The target is a B12-binding domain-containing protein from Priestia, possibly just one domain of it. The site is a helical surface mixing aromatic, aliphatic and charged side chains. An 83-residue minibinder meets it mainly through its third helix and the preceding loop.

Target sequence: MIGSLERLTELLLSGNQDEAWNIVWKKRQQGFDTFYIFQQFISVSMAQIGMMWEEDEISVADEHLATTTCDYVLSRYQLCIRQEVIKNEKKRSVFVYRK

Starting binder: SIEESKKRLEDLQAQLKALKEKAKEKGVEGDETIQDLYRRFDALVDEFNRAVEAGDDDVEEILPIILMLLKLVIRQVKIFLMA

The predicted pose of the binder on its target:
Amino acid sequence: MIGSLERLTELLLSGNQDEAWNIVWKKRQQGFDTFYIFQQFISVSMAQIGMMWEEDEISVADEHLATTTCDYVLSRYQLCIRQEVIKNEKKRSVFVYRK
Amino acid sequence: SIEESKKRLEDLQAQLKALKEKAKEKGVEGDETIQDLYRRFDALVDEFNRAVEAGDDDVEEILPIILMLLKLVIRQVKIFLMA
């Protein structure tokens, strides 16, 4: 059975934004804090991808896709955390999109 | 901690400064892709500074997120500069 770290790495490499988001957000819903998710999950996965590029196992395009996919997940994570702070405030008249 | 996060921000800013010098040497400093990355980096730094100044309850959770996003921008600049 593939561990969640190996699965995240596969999803980042394939550019699967939605499933990469789902696996990361599931960690938060299970009670893991942001430090663990970033330092022991996302960062470890991105470091493995960087090593694969250095070892010529993947192309520069593969590395770029994985990095862009990771950026999407982190940007959405930040937005969701900020929205938790705002949830009891009056709704804004202007939609604010980050990224 | 907030002070630890500020220290990491300064390190990332120094890294980008060095990468800007490399972009100059490679003659790609004016490229729109790399300029978009610089603008995103600057916007994230501004967001970091505003979060520290605001001091909201979630600041210690938000700063690591912003730092990770800054690290990804650094990585994208490095990828762009691969020769």
């Amino acid at each position: 059975m593939i561990g969640s770290l190996e699965r995240l790495t596969e999803l980042l490499l394939s550019g699967n934004q939605d499933e990469a988001w789902n696996i990361v957000w599931k960690k938060r819903q299970q009670g893991f804090d942001t430090f663990y998710i970033f330092q022991q999950f996302i960062s470890v996965s991105m470091a493995q991808i960087g090593m694969m590029w250095e070892e010529d196992e993947i192309s520069v395009a593969d590395e770029h896709l994985a990095t862009t996919t990771c950026d999407y997940v982190l940007s959405r994570y930040q937005l969701c955390i900020r929205q938790e702070v705002i949830k009891n405030e009056k709704k804004r008249s202007v939609f604010v999109y980050r990224k | 901690s907030i002070e630890e996060s500020k220290k990491r921000l300064e390190d990332l800013q120094a890294q980008l400064k060095a990468l800007k010098e490399k972009a100059k040497e490679k003659g790609v400093e004016g490229d729109e892709t790399i300029q978009d990355l610089y603008r995103r980096f600057d916007a994230l730094v501004d967001e970091f500074n505003r979060a520290v100044e605001a001091g909201d309850d979630d600041v210690e959770e938000i700063l690591p997120i912003i730092l990770m996003l800054l690290k990804l921008v650094i990585r994208q600049v490095k990828i762009f500069l691969m020769a």

All structures and outcomes here are unverified model predictions, not measurements. Each variant is built from the current lead, the best design so far.

## Variant 1: Q76E

Gln76, in the binder's third helix, rests against the target's Thr67. How does Q76E bind compared with the starting design?

Result: It is predicted to bind more tightly and becomes the current lead. Glutamate keeps the Thr67 contact and adds a hydrogen bond to the target's His64, which may contribute.

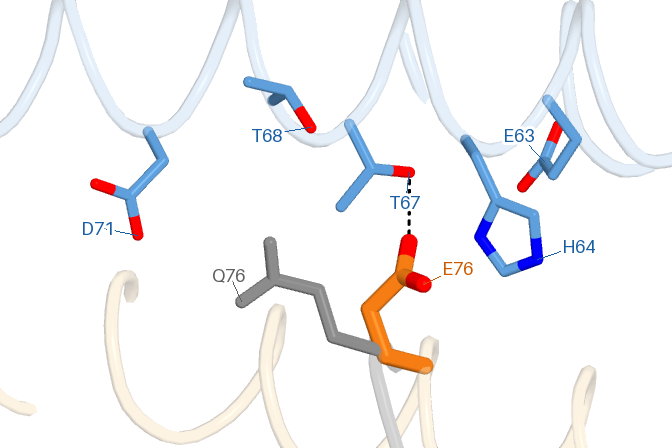
Q76E near the target's Glu63, His64 and Thr67, with the old side chain gray, the new one orange and target residues blue. Dashes in these pictures mark polar contacts in a single prediction; the text follows the consensus of the predictions, so the two can differ.

## Variant 2: L69K

The binder's Leu69, two turns earlier, lies against the target's Asp71 and Leu74. Is L69K affinity-enhancing, affinity-reducing or neutral?

Result: Affinity-enhancing in the model, so it is carried forward. Lysine touches the target's Leu74 and Ser75 and hydrogen-bonds to Ser75 and Gln78. A greasy stem with a polar tip probably suits this mixed patch.

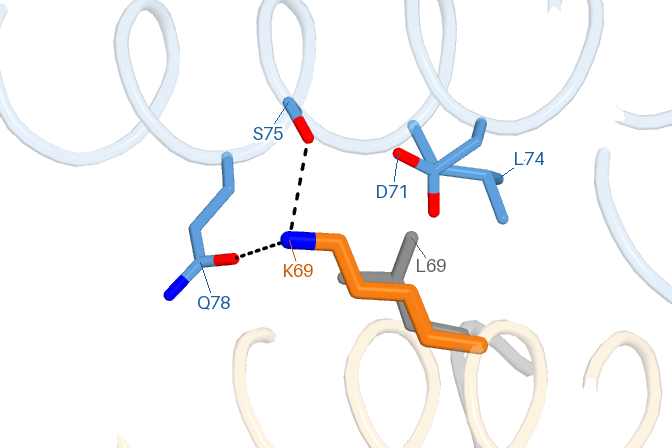
L69K with the target's Asp71, Leu74, Ser75 and Gln78.

## Variant 3: D58W + K69W + I79V

The binder's loop residue Asp58 forms a salt bridge with the target's Arg82, Lys69 bonds to Ser75 and Gln78, and Ile79 touches Trp53 and Glu63. Is D58W + K69W + I79V worth keeping?

Result: No, predicted binding declines. Valine preserves its contacts, but the tryptophans trade polar bonds for packing, and the binder's Asp56 also loses its bridge to Arg82. These losses plausibly matter, though no single change can be blamed.

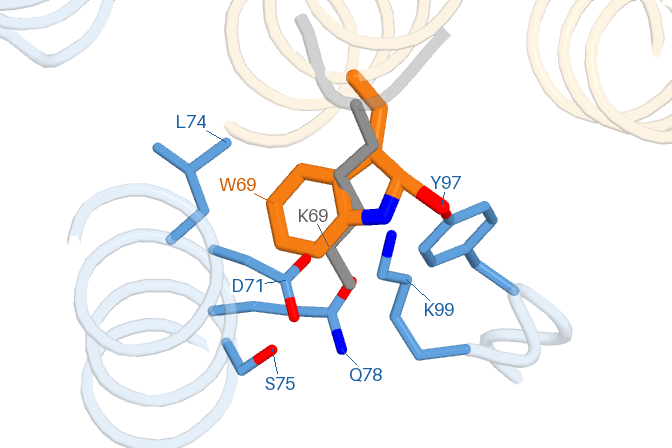
K69W with the target's Asp71, Leu74, Ser75 and Gln78.

## Variant 4: E76M

The binder's Glu76 hydrogen-bonds to the target's His64 and Thr67, close to the like-charged Glu63. Is the effect of E76M positive, negative or null?

Result: Negative for predicted affinity. Methionine touches the target's Thr67 and Thr68 without hydrogen bonding. This polar patch seems to prefer a polar partner.

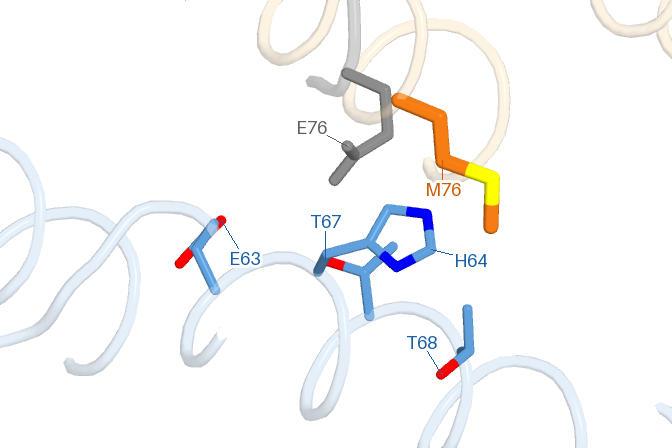
E76M with the target's Glu63, His64, Thr67 and Thr68.

## Variant 5: K69I

The binder's Lys69 reaches across the target's Leu74 to bond with Ser75 and Gln78. Does K69I make a stronger binder or a weaker one?

Result: A weaker one, by prediction. Isoleucine touches only Leu74. Like leucine and tryptophan here, it forms neither hydrogen bond, which likely explains the drop.

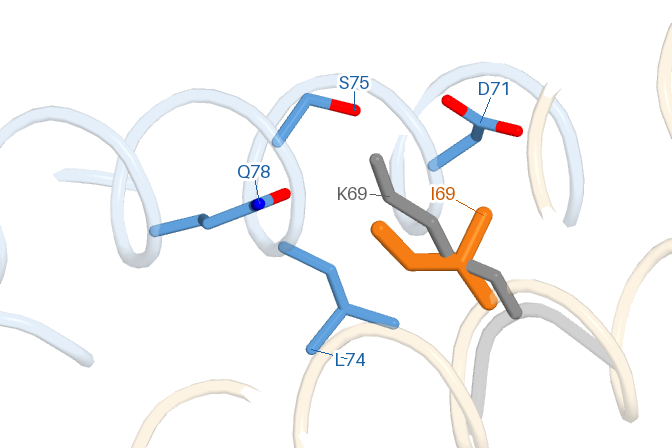
K69I with the target's Leu74, Ser75 and Gln78.

## Variant 6: E76Q

E76Q restores the binder's original glutamine where glutamate bonds to the target's His64 and Thr67. How does it bind compared with the current lead?

Result: It is expected to bind about equally, and Glu76 stays. Glutamine touches Thr67, losing the hydrogen bonds but also the charge near the target's Glu63. The contacts do not explain why Q76E helped earlier; polarity may matter more than charge.

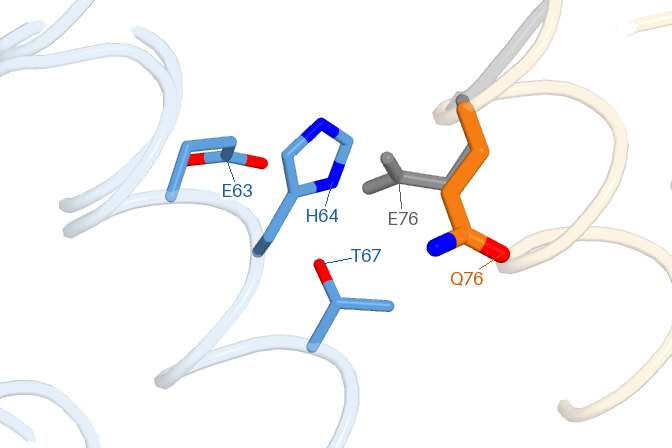
E76Q with the target's Glu63, His64 and Thr67.

## Variant 7: R75Y

The binder's Arg75, in the third helix, lies against the target's Met46, hydrogen-bonds to its backbone and pairs with Glu63. How would you categorise R75Y?

Result: Affinity-reducing in the model. Tyrosine bonds to the backbone of the target's Gly50 and touches Glu63 and Thr67. That apparently cannot replace the Met46 contacts and a positive charge beside an acid.

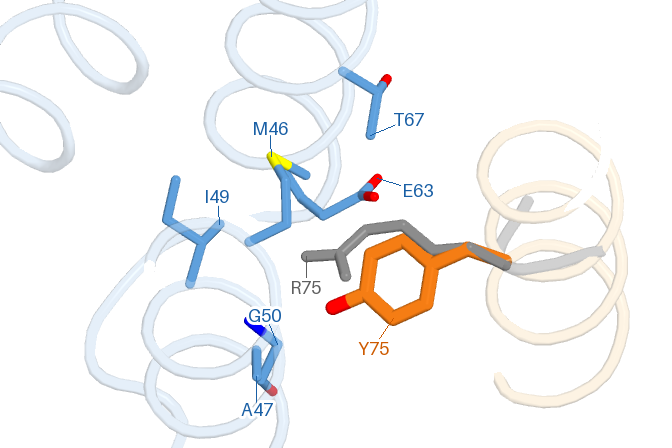
R75Y with the target's Met46, Gly50, Glu63 and Thr67.

## Variant 8: R75I

R75I puts a branched hydrocarbon where the binder's arginine links the target's Met46 and Glu63. Is it worth adopting?

Result: No, computed binding falls. Isoleucine reaches only the target's Thr67. Both replacements suggest that this position needs length and a charged, hydrogen-donating tip.

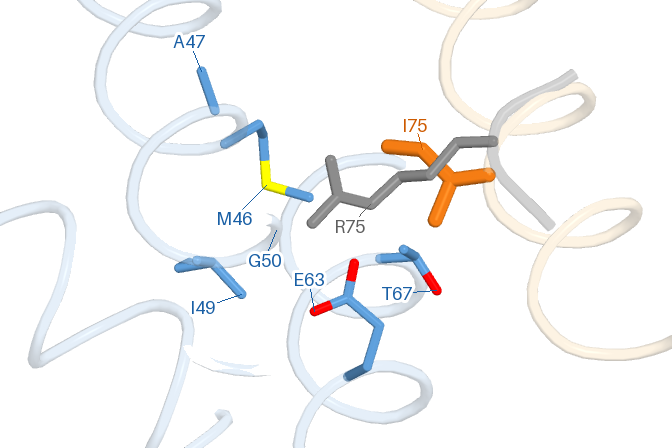
R75I with the target's Met46, Glu63 and Thr67.

## Variant 9: M68D

The binder's Met68, midway along the third helix, nestles against the target's Phe38, Ile42 and Leu74. What effect does M68D have on affinity?

Result: A negative one, the model predicts. Aspartate only grazes the target's Phe38, Gln39, Ser43 and Leu74. It is probably too short to fill the space, and charge is costly in oily surroundings.

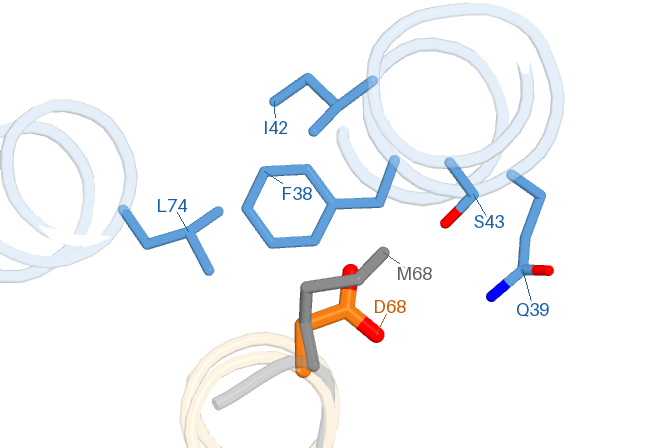
M68D with the target's Phe38, Ile42, Ser43 and Leu74.

## Variant 10: L72I

One turn along, the binder's Leu72 touches the target's Thr67, Cys70 and Asp71. Is the L72I variant stronger or weaker?

Result: Weaker in predicted binding. Isoleucine keeps Thr67 and Cys70 but loses Asp71. The two residues are isomers, so shape likely matters: branching nearer the backbone seems to fit less well.

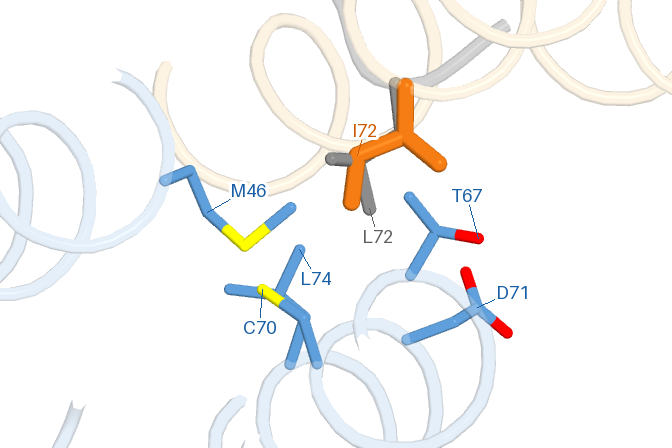
L72I with the target's Thr67, Cys70 and Asp71.

## Variant 11: P64L

The binder's Pro64, early in the third helix, touches the target's Phe35. How does the P64L variant compare with the current lead?

Result: It is modelled to bind more tightly and takes the lead. Leucine covers the target's Thr34 as well as Phe35, although the binder's Lys69 loses its bond to Gln78. Added hydrophobic coverage is a likely reason, and removing proline may also steady the helix.

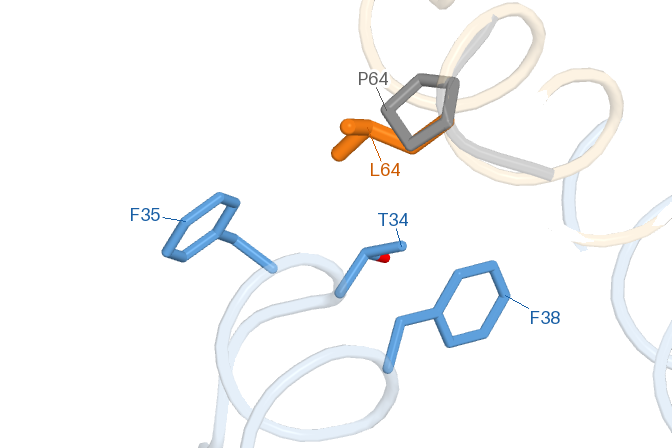
P64L with the target's Thr34, Phe35 and Phe38.

## Variant 12: I62Q + M68Q + I79V

Along the binder's third helix, Ile62 touches the target's Arg82, Met68 touches Phe38 and Leu74, and Ile79 touches Trp53 and Glu63. Which category fits I62Q + M68Q + I79V?

Result: Affinity-enhancing by prediction, and all three changes are kept. Those contacts persist, while the binder's Gln68 and Lys71 both gain hydrogen bonds to the target's Ser43. The binder's Lys69 regains Gln78, though its Arg75 loses the Glu63 salt bridge. The new bonds may explain the gain, but credit belongs to the set.

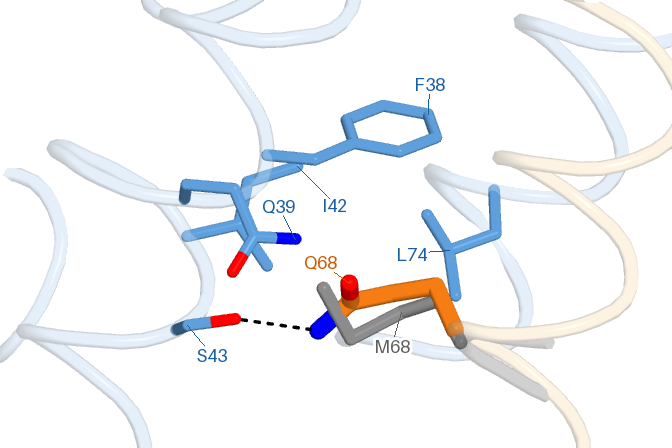
M68Q with the target's Phe38, Ser43 and Leu74.

## Variant 13: L64Q

The binder's Leu64 now lies against the target's Thr34, Phe35 and Phe38. Would L64Q be worth keeping?

Result: No, binding is expected to decline. Glutamine retains only Phe38, and its polar amide is probably a poorer match for this aromatic patch.

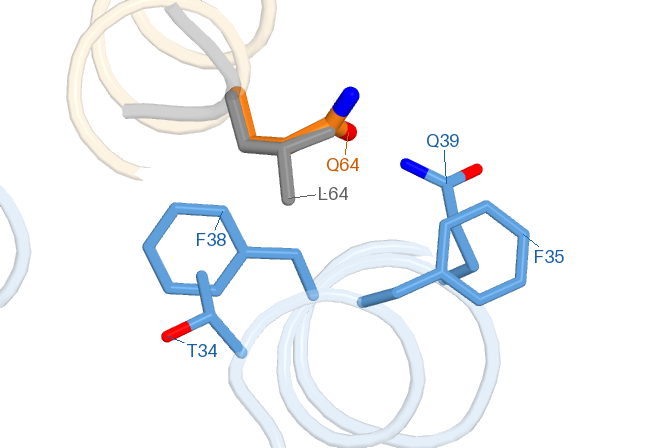
L64Q with the target's Thr34, Phe35 and Phe38.

## Variant 14: D58I + L64Q + E76M

The binder's Asp58 pairs with the target's Arg82, Leu64 covers Thr34, Phe35 and Phe38, and Glu76 touches Thr67. Is D58I + L64Q + E76M positive, negative or null?

Result: Strongly negative in the model. Isoleucine touches the target's Ile81 and Val85 but abandons Arg82. The other two positions keep their contacts, yet each change was unfavorable alone. The penalties may accumulate, despite new salt bridges from the binder's Lys69 and Arg75.

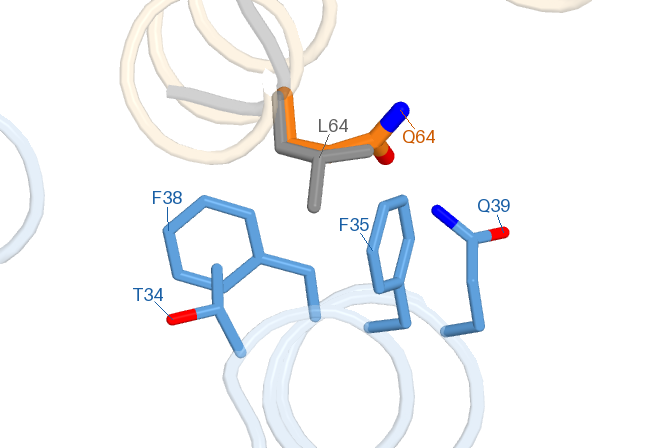
L64Q with the target's Thr34, Phe35, Phe38 and Gln39.

## Variant 15: D56G + I65L + V79H

The binder's loop residue Asp56 pairs with the target's Arg82, Ile65 sits against Phe38, Tyr77 and Gln78, and Val79 touches Trp53 and Glu63. Is the D56G + I65L + V79H variant stronger or weaker?

Result: Much weaker, as predicted by the model. Leucine and histidine keep the old contacts, and histidine adds a hydrogen bond to Glu63. However, glycine makes no lasting contact and the binder's Asp58 also releases Arg82. Losing both loop salt bridges is a plausible cause, though not an isolated one.

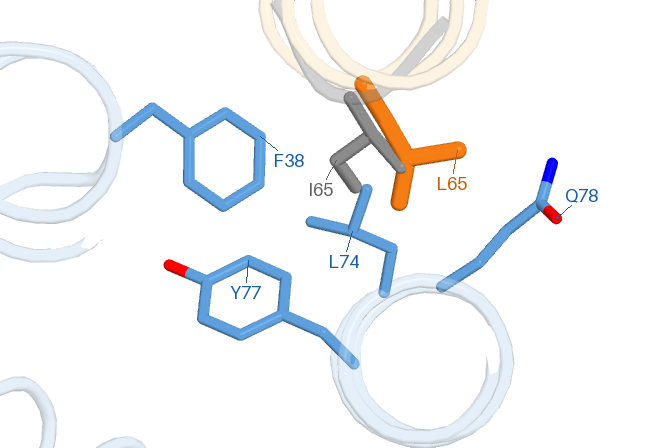
I65L with the target's Phe38, Tyr77 and Gln78.

## Variant 16: Q68G + K69N + K71Y

The binder's Gln68 touches the target's Phe38 and Leu74 and, like Lys71, bonds to Ser43, while Lys69 bonds to Ser75 and Gln78. How does Q68G + K69N + K71Y compare with the current lead?

Result: It is predicted to bind far more weakly. Glycine only brushes Leu74, asparagine touches Leu74 alone, and tyrosine finds no stable partner. Together they strip packing and hydrogen bonds from the middle of the interface, the likely cause.

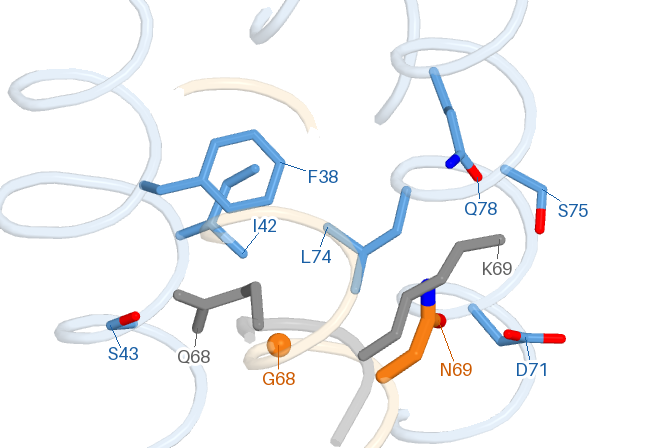
K69N and Q68G with the target's Phe38, Ser43, Leu74, Ser75 and Gln78.

## Variant 17: I66V + E76M + M82E

The binder's Ile66 grazes the target's Gln78, Glu76 touches Thr67, and Met82, at the helix end, rests on Trp53. How would you classify I66V + E76M + M82E?

Result: Strongly affinity-reducing in the computation. Valine loses its faint contact, Met76 keeps Thr67, and glutamate scarcely reaches Trp53. Uncovering that ring may compound the earlier E76M penalty, but the shares are unknown.

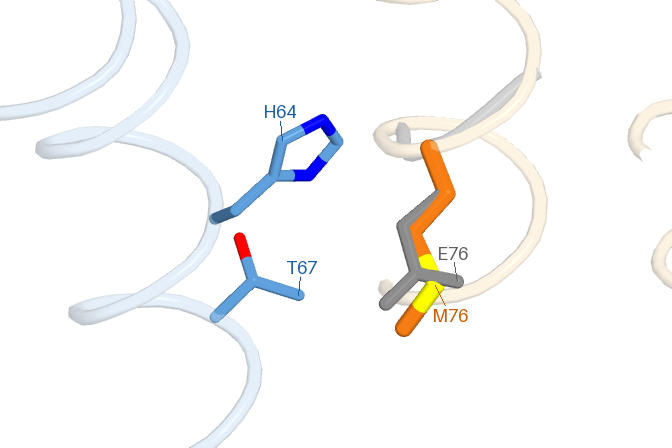
E76M with the target's His64 and Thr67.

## Variant 18: D56E + E61D + Q68L

The binder's Asp56 pairs with the target's Arg82, Glu61 pairs with Arg28 and bonds to Thr34, and Gln68 touches Phe38 and Leu74 while bonding to Ser43. Is D56E + E61D + Q68L worth adopting?

Result: Not especially; predicted binding barely changes, and the current lead stays. Both salt bridges and the Ser43 bonds disappear, and the binder's Glu56 sits near the target's like-charged Glu89. Leucine adds packing against the target's Ile42, which might compensate, but the contacts do not fully explain the tie.

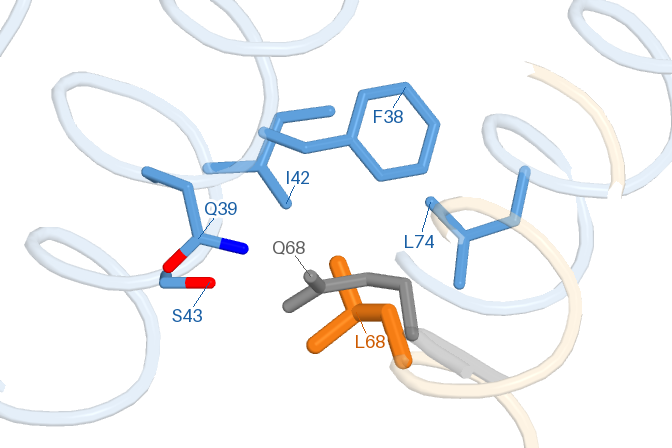
Q68L with the target's Phe38, Ile42, Ser43 and Leu74.

## The final design

The best design is variant 12, carrying I62Q + P64L + M68Q + L69K + Q76E + I79V. It is predicted to bind far better than the start, with a confidently modelled interface.

Final binder: SIEESKKRLEDLQAQLKALKEKAKEKGVEGDETIQDLYRRFDALVDEFNRAVEAGDDDVEEQLLIILQKLKLVIREVKVFLMA

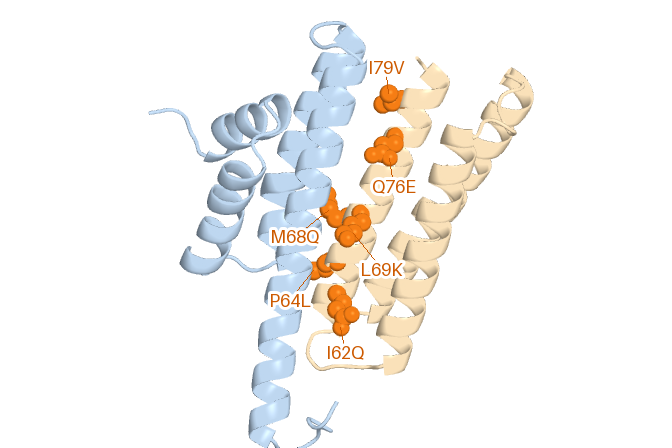
The final complex, with the target pale blue, the binder pale orange and side chains that differ from the start as orange spheres.

## What this target wants

The predictions favor a helix with hydrophobic side chains at binder positions 64 and 72: leucine against the target's Thr34, Phe35 and Phe38, and leucine rather than isoleucine beside Cys70. Binder position 68 needs an uncharged side chain large enough to reach the target's Phe38 and Leu74. The binder's Ile65, Val79 and Met82 add packing, the last two on the target's Trp53, though none was changed alone.

Around this core, the model prefers the binder's Lys69 bonding to the target's Ser75 and Gln78, Arg75 reaching the Met46 backbone near Glu63, and glutamate or glutamine at 76. Acidic loop residues facing the target's Arg82, especially Asp58, appear useful, on evidence from combined changes only.

The predictions argue against hydrophobic replacements at binder positions 69, 75 and 76, glutamine at 64, and a short or charged residue at 68.